The target was a toxin from Sphingomonadaceae, possibly just one domain of it.

Target sequence: MSGYRLSKAAADDLARIAEYTVETFGPAQALAYRDSLISTFEFLAENPRAARLRNELTPPVRMHPHKPHLIIYSVEDDAILIVRIRHGREDWISEASDE

Starting nanobody, numbered sequentially along the chain: QVQLVESGGGLVQAGGSLRLSCAASRRSIILFPVAWFRQAPGKEREFVAKISSDGSSTTYGDSVKGRFTISRDNAEYLVYLQMDSLKPEDTAVYYCAASPLLGVSTSPEGYVYWGQGTQVTVSS

Co-folded model of the target and the binder:
Amino acid sequence: MSGYRLSKAAADDLARIAEYTVETFGPAQALAYRDSLISTFEFLAENPRAARLRNELTPPVRMHPHKPHLIIYSVEDDAILIVRIRHGREDWISEASDE
Amino acid sequence: QVQLVESGGGLVQAGGSLRLSCAASRRSIILFPVAWFRQAPGKEREFVAKISSDGSSTTYGDSVKGRFTISRDNAEYLVYLQMDSLKPEDTAVYYCAASPLLGVSTSPEGYVYWGQGTQVTVSS
């Protein structure tokens, strides 16, 4: 049991990142990147207010950078919910964009 | 859009063996822990076995420990469940499931991607 959960959309985002990194950099580097993302999720779970709440957004969310990606999350009862994992700022603005 | 497809189910006599396979549509499966669950008629989905993405860690449900072995072939994007010493109580639909997270759960709620299932029937 971890202090974070992934939405279905975020799980799909992670799967797309995994596919891209395996194809582009090979399995070893893809594993390393996945592990670094997971470590950041764990950090955010332990420090839920590490990123400021973006009240100007609908719905309000928190955003934490991780290399070329942006981890978008919200704080819930006992944990954080990873809402999306987007490529830079552009991806979260372009909600209609697909991989 | 990871899609999972189970195969290898069928009818087998008690004491027999079957090997189930789980094929993934995407290469990214090699980064995901995978589990097998089963569901007998009138019962809830039961955890059977799970395996880490690199295959180094495995966990089994108490009812199958010592009889079933989970393994994976990441070169072929396959996960297997070897089922030995089968009992009528093992009769169920078997599902493979995958999660993009580490530290996979033994609960169905921890898994995002599911196959359609394959029927295993063990006769006395």
């Amino acid at each position: 049991m971890s202090g974070y959960r992934l939405s279905k959309a975020a799980a799909d985002d992670l799967a797309r990142i995994a596919e891209y990194t395996v194809e582009t950099f090979g399995p070893a580097q893809a594993l390393a990147y996945r592990d670094s993302l997971i470590s950041t999720f764990e950090f955010l779970a332990e420090n839920p207010r590490a990123a400021r709440l973006r009240n100007e957004l609908t719905p309000p969310v928190r955003m934490h950078p991780h290399k070329p990606h942006l981890i978008i999350y919200s704080v819930e009862d006992d944990a954080i919910l990873i809402v999306r994992i987007r490529h830079g700022r552009e991806d979260w603005i372009s909600e209609a964009s697909d991989e | 859009q990871v899609q999972l497809v189970e195969s290898g189910g069928g009818l087998v006599q008690a004491g027999g063996s079957l090997r189930l396979s789980c094929a993934a549509s995407r290469r990214s499966i090699i980064l995901f822990p995978v589990a097998w669950f089963r569901q007998a008629p009138g019962k809830e989905r039961e955890f059977v076995a799970k395996i880490s993405s690199d295959g180094s860690s495995t966990t089994y449900g108490d009812s199958v420990k010592g009889r079933f072995t989970i393994s994976r072939d990441n070169a072929e994007y396959l996960v297997y469940l070897q089922m030995d010493s089968l009992k009528p109580e093992d009769t169920a639909v078997y599902y493979c499931a995958a999660s993009p997270l580490l530290g996979v759960s033994t609960s169905p709620e921890g898994y995002v991607y599911w196959g359609q299932g394959t029927q295993v029937t063990v006769s006395s």

None of these binders was made or tested, and every structure and binding effect described is a prediction.

## Round 1: Ile30 and Phe32

Changing the binder's isoleucine 30 to arginine and phenylalanine 32 to tyrosine, both in CDR1, was predicted to impair binding severely. Ile30 had rested against the target's Val22 and Pro27, and Phe32 against its Ala15. The variant could not be placed reliably on the target. Added polarity may have suited these nonpolar surfaces poorly, and the starting design remained the current lead.

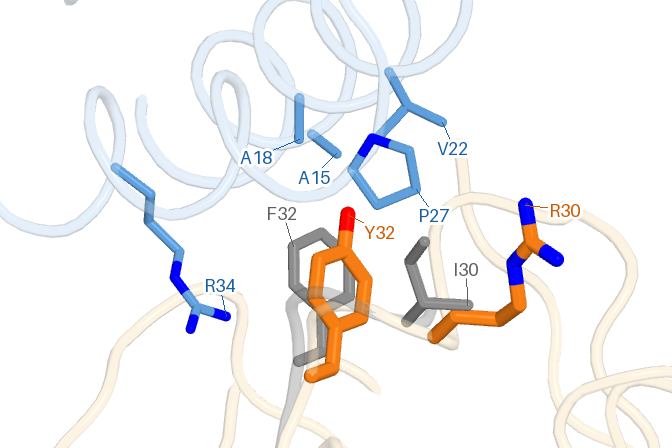
Binder Arg30 and Tyr32 near target Ala15, Val22 and Pro27, with old side chains gray, new ones orange and target residues blue. Each close-up shows one of several predicted models, with close polar atoms joined by dashes; some don't hold up in repeat predictions, and the text doesn't count them.

## Round 2: Pro33, Leu101 and Val112

Proline 33 to threonine in CDR1, with leucine 101 to valine and valine 112 to aspartate in CDR3, came out ahead in the prediction. Neither residue at 33 made lasting contact. The shorter Val101 kept the target's Leu6 but lost its Tyr4. Asp112 stayed against target Ala11, and a backbone hydrogen bond replaced Val112's packing with target Lys8. Target Glu19 gained a salt bridge from binder Arg26 and lost a hydrogen bond from binder Ser28.

No change could be credited individually, and all three entered the current lead.

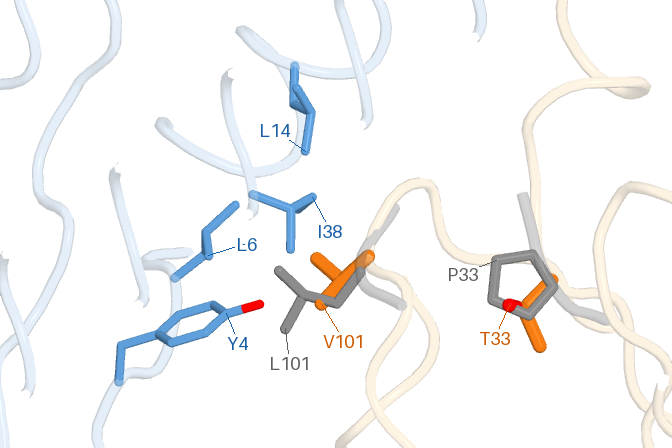
Leucine 101 to valine and proline 33 to threonine, with target Tyr4, Leu6, Leu14 and Ile38.

## Round 3: Arg27 and Leu102

With arginine 27 changed to lysine in CDR1 and leucine 102 to glycine in CDR3, predicted affinity rose. Arg27 had touched target Val22 and formed a salt bridge with Glu23, whereas Lys27 bonded through its backbone to target Glu19. Gly102 kept little of leucine's contact with target Arg34 and Ile38.

Elsewhere in the binder, Arg26 lost its salt bridge, Ser28 regained its bond, Ile30 gained contact with target Val22, and Val101 reached target Ile38. The loops may have settled more comfortably overall. Both changes were carried forward.

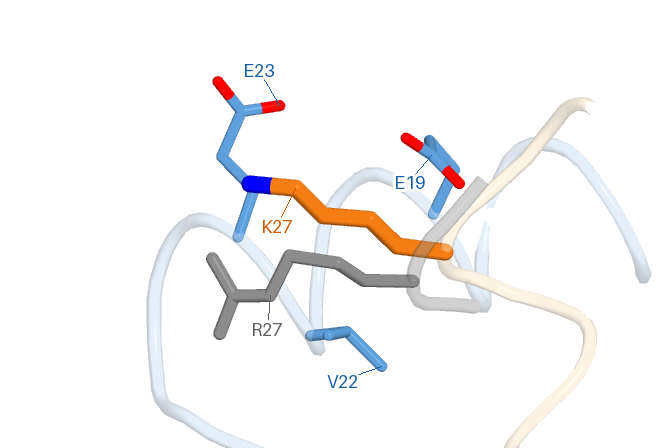
Arginine 27 to lysine, beside target Glu19, Val22 and Glu23.

## Round 4: Pro100, Asp112 and Tyr113

Three CDR3 changes, proline 100 to arginine, aspartate 112 to threonine and tyrosine 113 to phenylalanine, were together expected to hurt badly. Pro100 had nestled against target Ala11 and Leu14, Asp112 had touched Ala11, and Tyr113 had hydrogen-bonded to target Ala11 and Asp12. No dependable binding position emerged. A long, charged arginine at a nonpolar spot and the loss of tyrosine's hydroxyl were both plausible causes. The current lead stood.

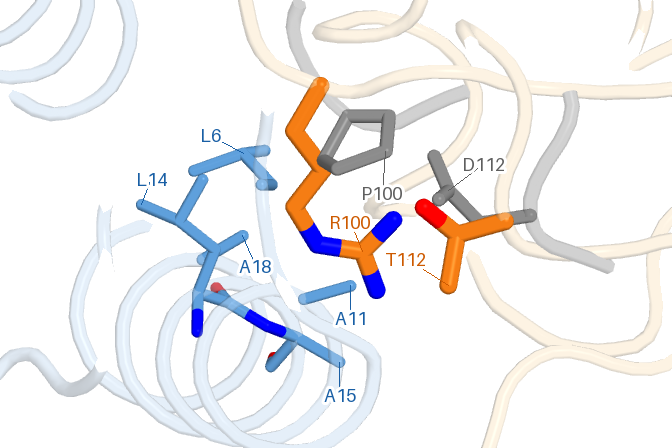
Proline 100 to arginine and aspartate 112 to threonine, with target Leu6, Ala11, Leu14 and Ala15.

## Round 5: Lys27 and Ile30

Lysine 27 to threonine, paired with isoleucine 30 to valine, left predicted affinity about level. Thr27 hydrogen-bonded to target Glu23 instead of Glu19, and the smaller Val30 held target Val22 but lost Pro27. At Glu19, a salt bridge from binder Arg26 replaced the bond from binder Ser28. These exchanges may have balanced out, and neither change was kept.

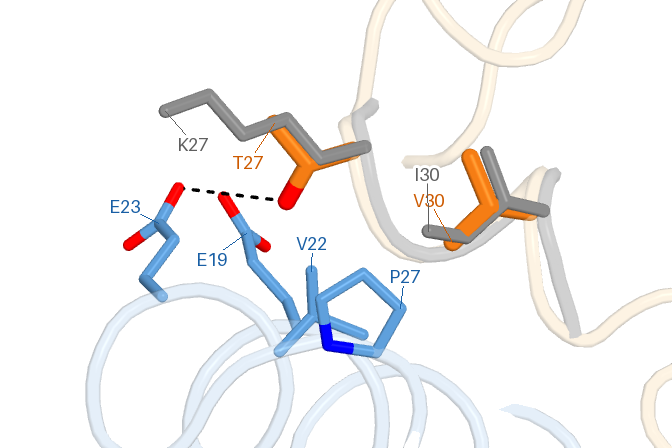
Lysine 27 to threonine and isoleucine 30 to valine, near target Glu19, Val22, Glu23 and Pro27.

## Round 6: Tyr113

On its own, tyrosine 113 to valine came out behind the current lead in the prediction. Tyrosine had hydrogen-bonded to the backbone of target Ala11 and Asp12 and to the Asp12 side chain. Valine, short and nonpolar, made no persistent contact. CDR1 also loosened, as binder Lys27 and Ser28 lost their bonds to target Glu19 and Ile30 left target Val22. Tyr113 may therefore have helped seat the whole binder, and it was retained.

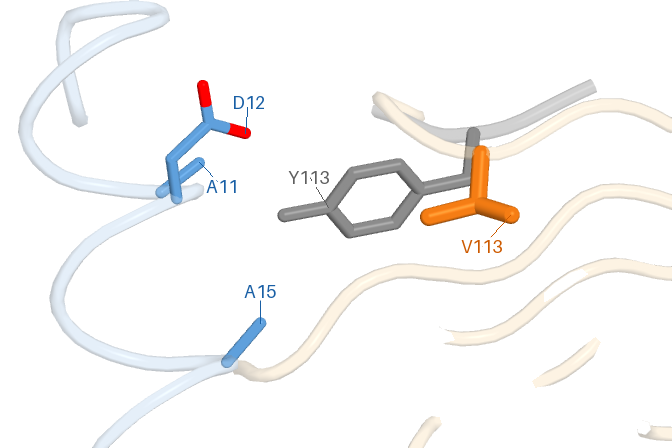
Tyrosine 113 to valine, opposite target Ala11, Asp12 and Ala15.

## Round 7: Arg26 and Ile30

The prediction hardly moved when CDR1's arginine 26 became asparagine and isoleucine 30 became leucine. Asn26 lay against target Glu19 as arginine had, while Leu30 only grazed target Val22 and Pro27. Binder Lys27 and Ser28 lost their bonds to Glu19. The contacts did not explain why these losses cost so little. The current lead was unchanged.

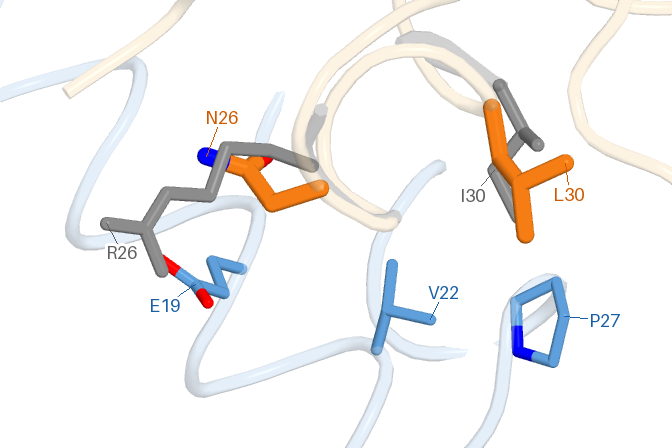
Arginine 26 to asparagine and isoleucine 30 to leucine, with target Glu19, Val22 and Pro27.

## Round 8: Tyr113

Tyrosine 113 to asparagine was predicted to impair binding. Although asparagine can form hydrogen bonds, it reproduced none of tyrosine's to target Ala11 and Asp12, probably because it was too short. Binder Lys27 and Ser28 again let go of target Glyu19. Polarity without reach seemed insufficient, and the change was dropped.

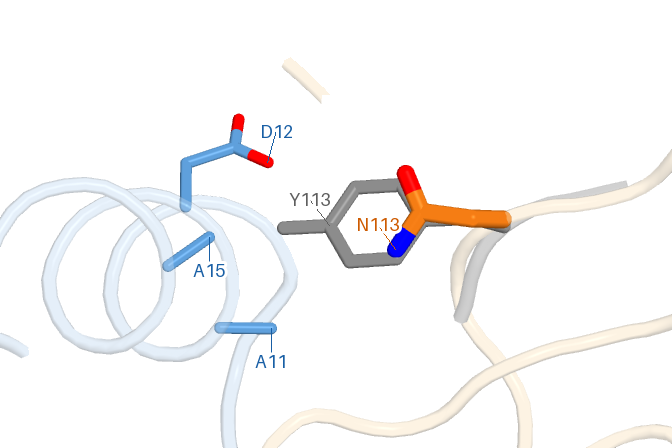
Tyrosine 113 to asparagine, facing target Ala11, Asp12 and Ala15.

## Round 9: Ile30 and Tyr113

Predicted affinity fell sharply with isoleucine 30 to leucine and tyrosine 113 to leucine. Leu30 kept target Pro27 but lost Val22, Leu113 found no stable partner, and the bonds from binder Lys27 and Ser28 to target Glu19 disappeared. Since Leu30 had been tolerated in round 7, losing tyrosine was the likelier cause, though the pairing may have deepened the effect. Neither change was adopted.

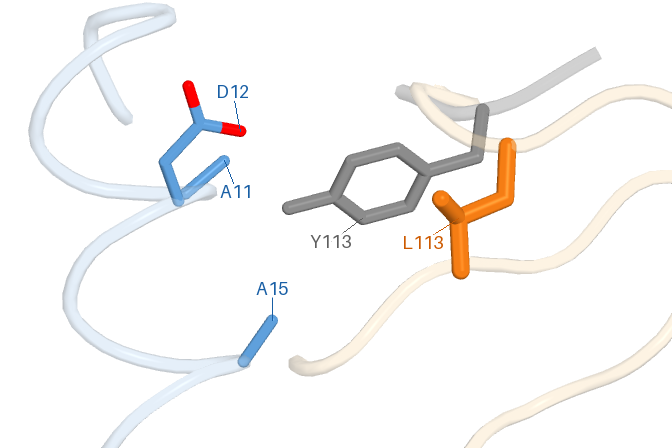
Tyrosine 113 to leucine, near target Ala11, Asp12 and Ala15.

## Round 10: Lys27

Changing lysine 27 to tyrosine was expected to hurt. Tyr27 gave up the backbone bond to target Glu19 but leaned on target Val22 and hydrogen-bonded to Glu23. At Glu19, binder Arg26 gained a salt bridge and Ser28 lost its bond. A similar exchange had been harmless in round 5, so the contacts offered no clear explanation. Lys27 stayed.

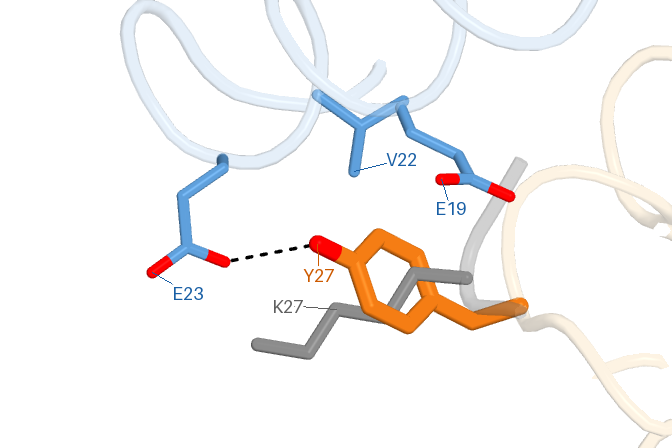
Lysine 27 to tyrosine, beside target Glu19, Val22 and Glu23.

## Round 11: Gly102

Glycine 102 to proline was predicted to improve binding greatly. Where glycine had only brushed target Arg34 and Ile38, the proline ring sat against both, and the binder's framework residue Gln1 gained contact with target Asp12. Proline offers a compact nonpolar surface and restricts the backbone, so it may have filled the space while steadying CDR3. This variant became the current lead.

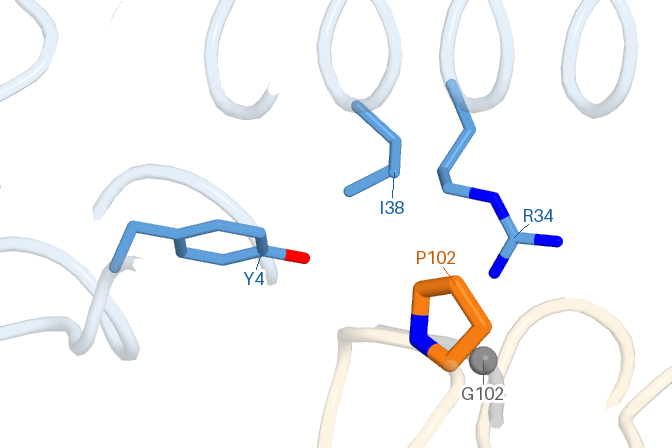
Glycine 102 to proline, with target Tyr4, Arg34 and Ile38.

## Round 12: Ile30 and Phe32

Isoleucine 30 to glutamate with phenylalanine 32 to tyrosine came out far behind in the prediction. Glu30 touched target Pro27 but lost Val22, while Tyr32 still met target Ala15. In the binder, Gln1 left target Asp12, Val101 left target Ile38, and Tyr113 lost its bond to target Ala11. As in round 1, a charge at 30 came with tyrosine at 32, so their effects could not be separated. Both were discarded.

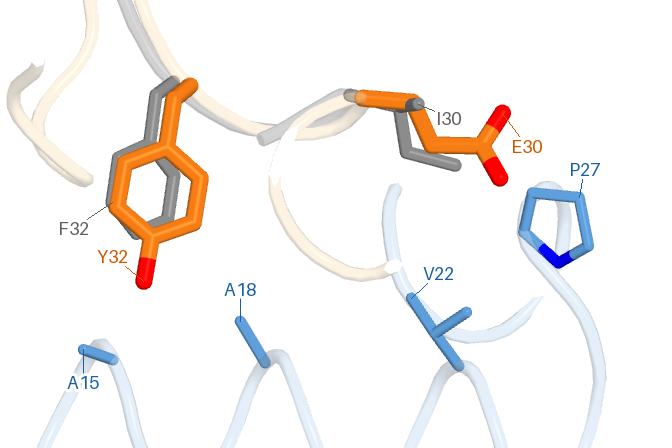
Isoleucine 30 to glutamate and phenylalanine 32 to tyrosine, near target Ala15, Val22 and Pro27.

## Round 13: Lys27 and Leu31

Lysine 27 to histidine and leucine 31 to tryptophan, both in CDR1, were expected to hurt considerably. Lys27 had by now been making only faint contact, whereas His27 touched target Val22 and bonded to Glu19. The binder's Leu31 had fitted among the target's Ala18, Val22, Ala30 and Leu31, with a backbone bond to target Arg34. Trp31 kept that bond and spread to target Leu14, Ile17, Tyr33 and Leu37, but left the target's Val22 and Leu31.

Meanwhile, binder Val101 lost target Ile38 and Asp112 lost its bond to target Lys8. The bulky ring may have displaced the binder despite its broader contact. The current lead held.

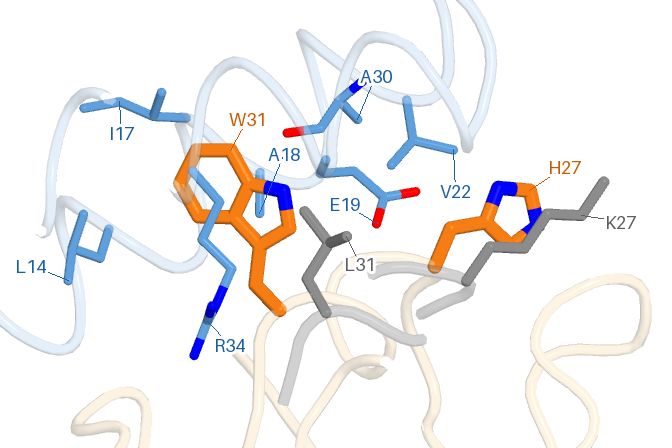
Leucine 31 to tryptophan and lysine 27 to histidine, among target Leu14, Ile17, Ala18, Glu19, Ala30 and Arg34.

## Round 14: Leu31

When the binder's leucine 31 alone became glutamate, predicted affinity fell steeply. Leucine had occupied the nonpolar patch around target Ala18, Val22 and Ala30, and without it the complex could not be modelled with confidence. Burying a carboxylate there would probably mean shedding its water for little return. Leucine was kept.

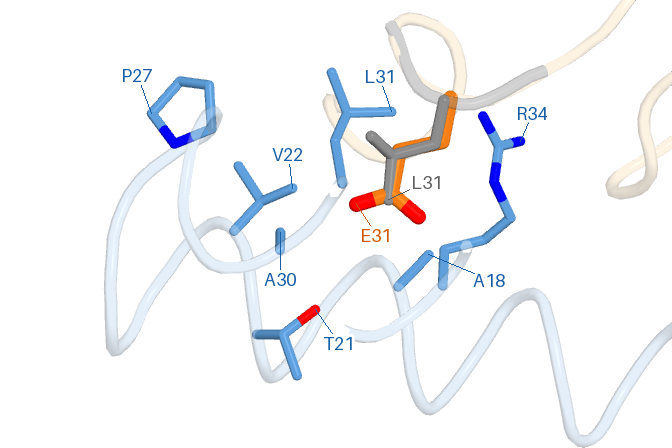
Leucine 31 to glutamate, surrounded by the target's Ala18, Val22, Ala30, Leu31 and Arg34.

## Round 15: Lys27, Ser28 and Tyr113

Lysine 27 to asparagine, serine 28 to lysine and tyrosine 113 to glutamate were jointly predicted to impair binding severely. Ser28 had sat close to target Ala18 and Glu19, and Tyr113 had bonded to target Ala11 and Asp12 while covering Ala15. The variant's placement was too uncertain to read new contacts. Lys28 may have been too large, and Glu113 may have repelled Asp12. None was carried forward.

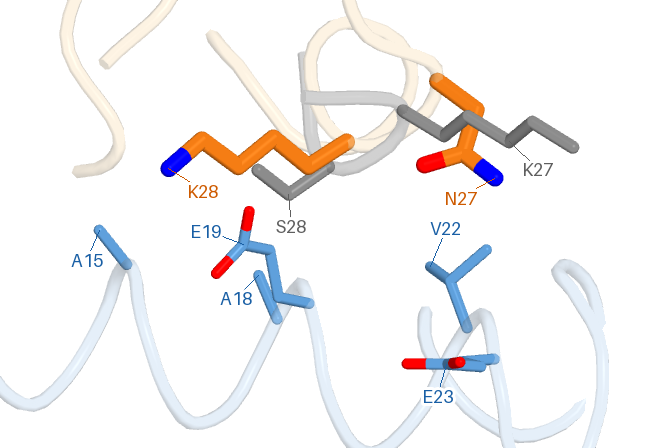
Serine 28 to lysine and lysine 27 to asparagine, with target Ala18, Glu19, Val22 and Glu23.

## Round 16: Tyr113

Tyrosine 113 to tryptophan came out roughly even in the prediction. Trp113 kept the hydrogen bond to target Asp12 and the contact with Ala15, and rested against target Ala11 instead of bonding to it. Binder Gln1 lost its contact with Asp12. A large ring with a hydrogen-bond donor apparently could do tyrosine's job, but the current lead kept Tyr113.

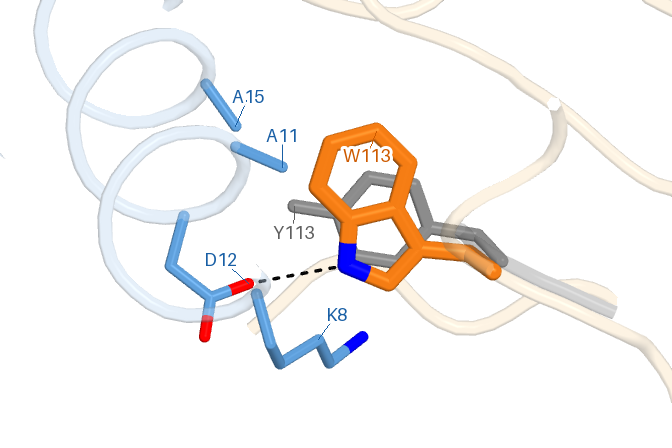
Tyrosine 113 to tryptophan, alongside target Lys8, Ala11, Asp12 and Ala15.

## Round 17: Leu31, Val101 and Asp112

Predicted affinity fell a long way with leucine 31 to glutamate, valine 101 to threonine and aspartate 112 to serine. Glu31 stayed in the nonpolar patch but lost target Val22. Thr101 preserved valine's contacts with target Leu6 and Ile38, while Ser112 lost the bond to target Lys8 and only skimmed Ala11. Given round 14, Glu31 could have been enough to explain the decline. All three were set aside.

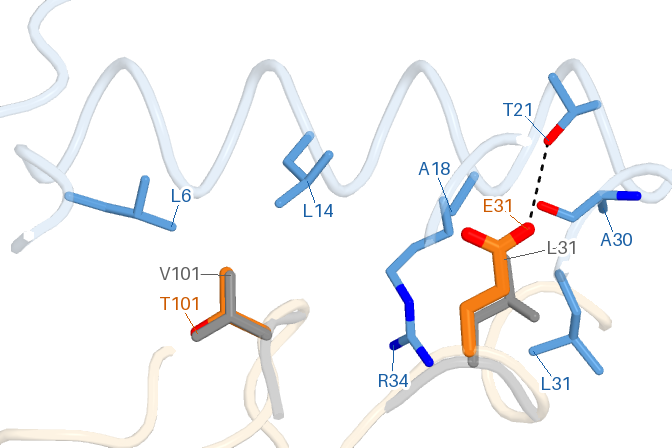
Leucine 31 to glutamate and valine 101 to threonine, with target Leu6, Ala18, Ala30 and Arg34.

## Round 18: Ser28 and Tyr113

Serine 28 to valine plus tyrosine 113 to methionine was expected to hurt substantially. Val28 added contact with target Val22 but lost the backbone bond to Glu19. Met113 formed no hydrogen bonds and scarcely reached target Ala15. Binder Asp112 gained a salt bridge with target Lys8 but came close to the like-charged Asp12, and binder Ile30 and Val101 lost target Val22 and Ile38, respectively. Either change could have unsettled the fit, and neither was kept.

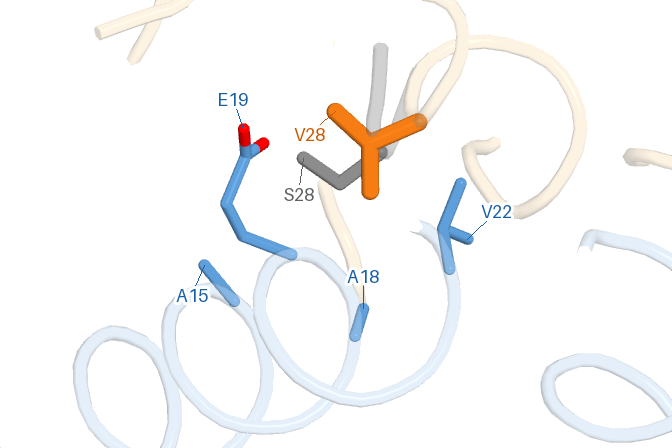
Serine 28 to valine, near target Ala15, Ala18, Glu19 and Val22.

## Round 19: Phe32 and Tyr113

The pair phenylalanine 32 to leucine and tyrosine 113 to methionine came out far behind in the prediction. Both aromatic rings had lain against target Ala15. Leu32 made no consistent contact, and Met113 hardly met Ala15 and lost tyrosine's hydrogen bonds. Binder Ile30 and Val101 again lost target Val22 and Ile38. The smaller side chains probably left this stretch of helix poorly covered, and the current lead remained.

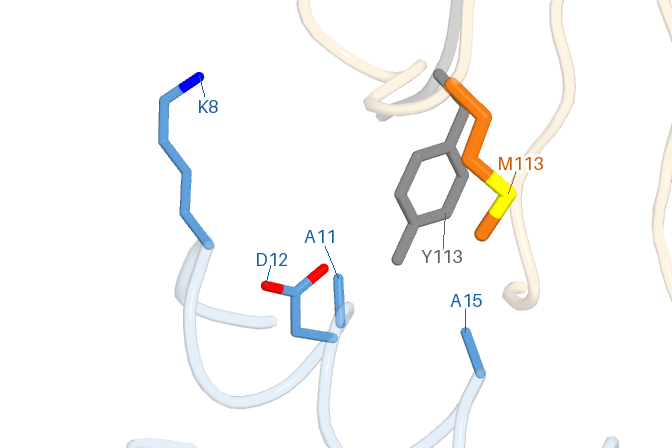
Tyrosine 113 to methionine, opposite target Lys8, Ala11, Asp12 and Ala15.

## What the predictions favored

The best design came from round 11 and was far ahead of the start in predicted binding, with a confidently modelled interface. It carried Lys27, Thr33, Val101, Pro102 and Asp112.

Final sequence: QVQLVESGGGLVQAGGSLRLSCAASRKSIILFTVAWFRQAPGKEREFVAKISSDGSSTTYGDSVKGRFTISRDNAEYLVYLQMDSLKPEDTAVYYCAASPVPGVSTSPEGYDYWGQGTQVTVSS

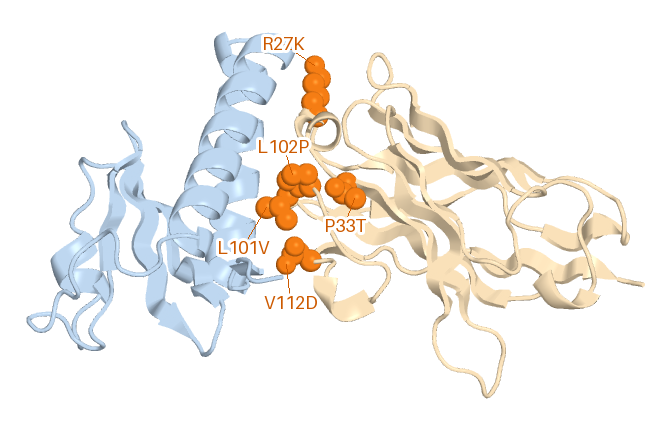
The whole final complex, with the target pale blue, the binder pale orange and side chains that differ from the start as orange spheres.

The predictions favored nonpolar side chains fitted to the target's helices, supported by hydrogen bonds. In CDR1, that meant leucine at 31 against the target's Ala18, Val22, Ala30 and Leu31, and an aliphatic residue at 30 beside target Val22 and Pro27. Phe32 over target Ala15 and the small Ser28 beside target Glu19 also seemed worth keeping, though neither was varied alone.

In CDR3, position 113 needed a large aromatic side chain able to hydrogen-bond to target Asp12, either tyrosine or tryptophan. Proline at 102, against target Arg34 and Ile38, gave the clearest individual gain. Pro100 covered target Ala11 and Leu14, Val101 met target Leu6 and Ile38, and Asp112 bonded through its backbone to target Lys8, although their separate contributions were unresolved.

The predictions argued most directly against glutamate at binder position 31, short side chains at 113 and tyrosine at 27. Charges at 30 or 100 and tryptophan at 31 also fared poorly, but only in combination with other changes. Extra contacts or salt bridges were not enough on their own, and the favored designs kept both loops seated on the target together.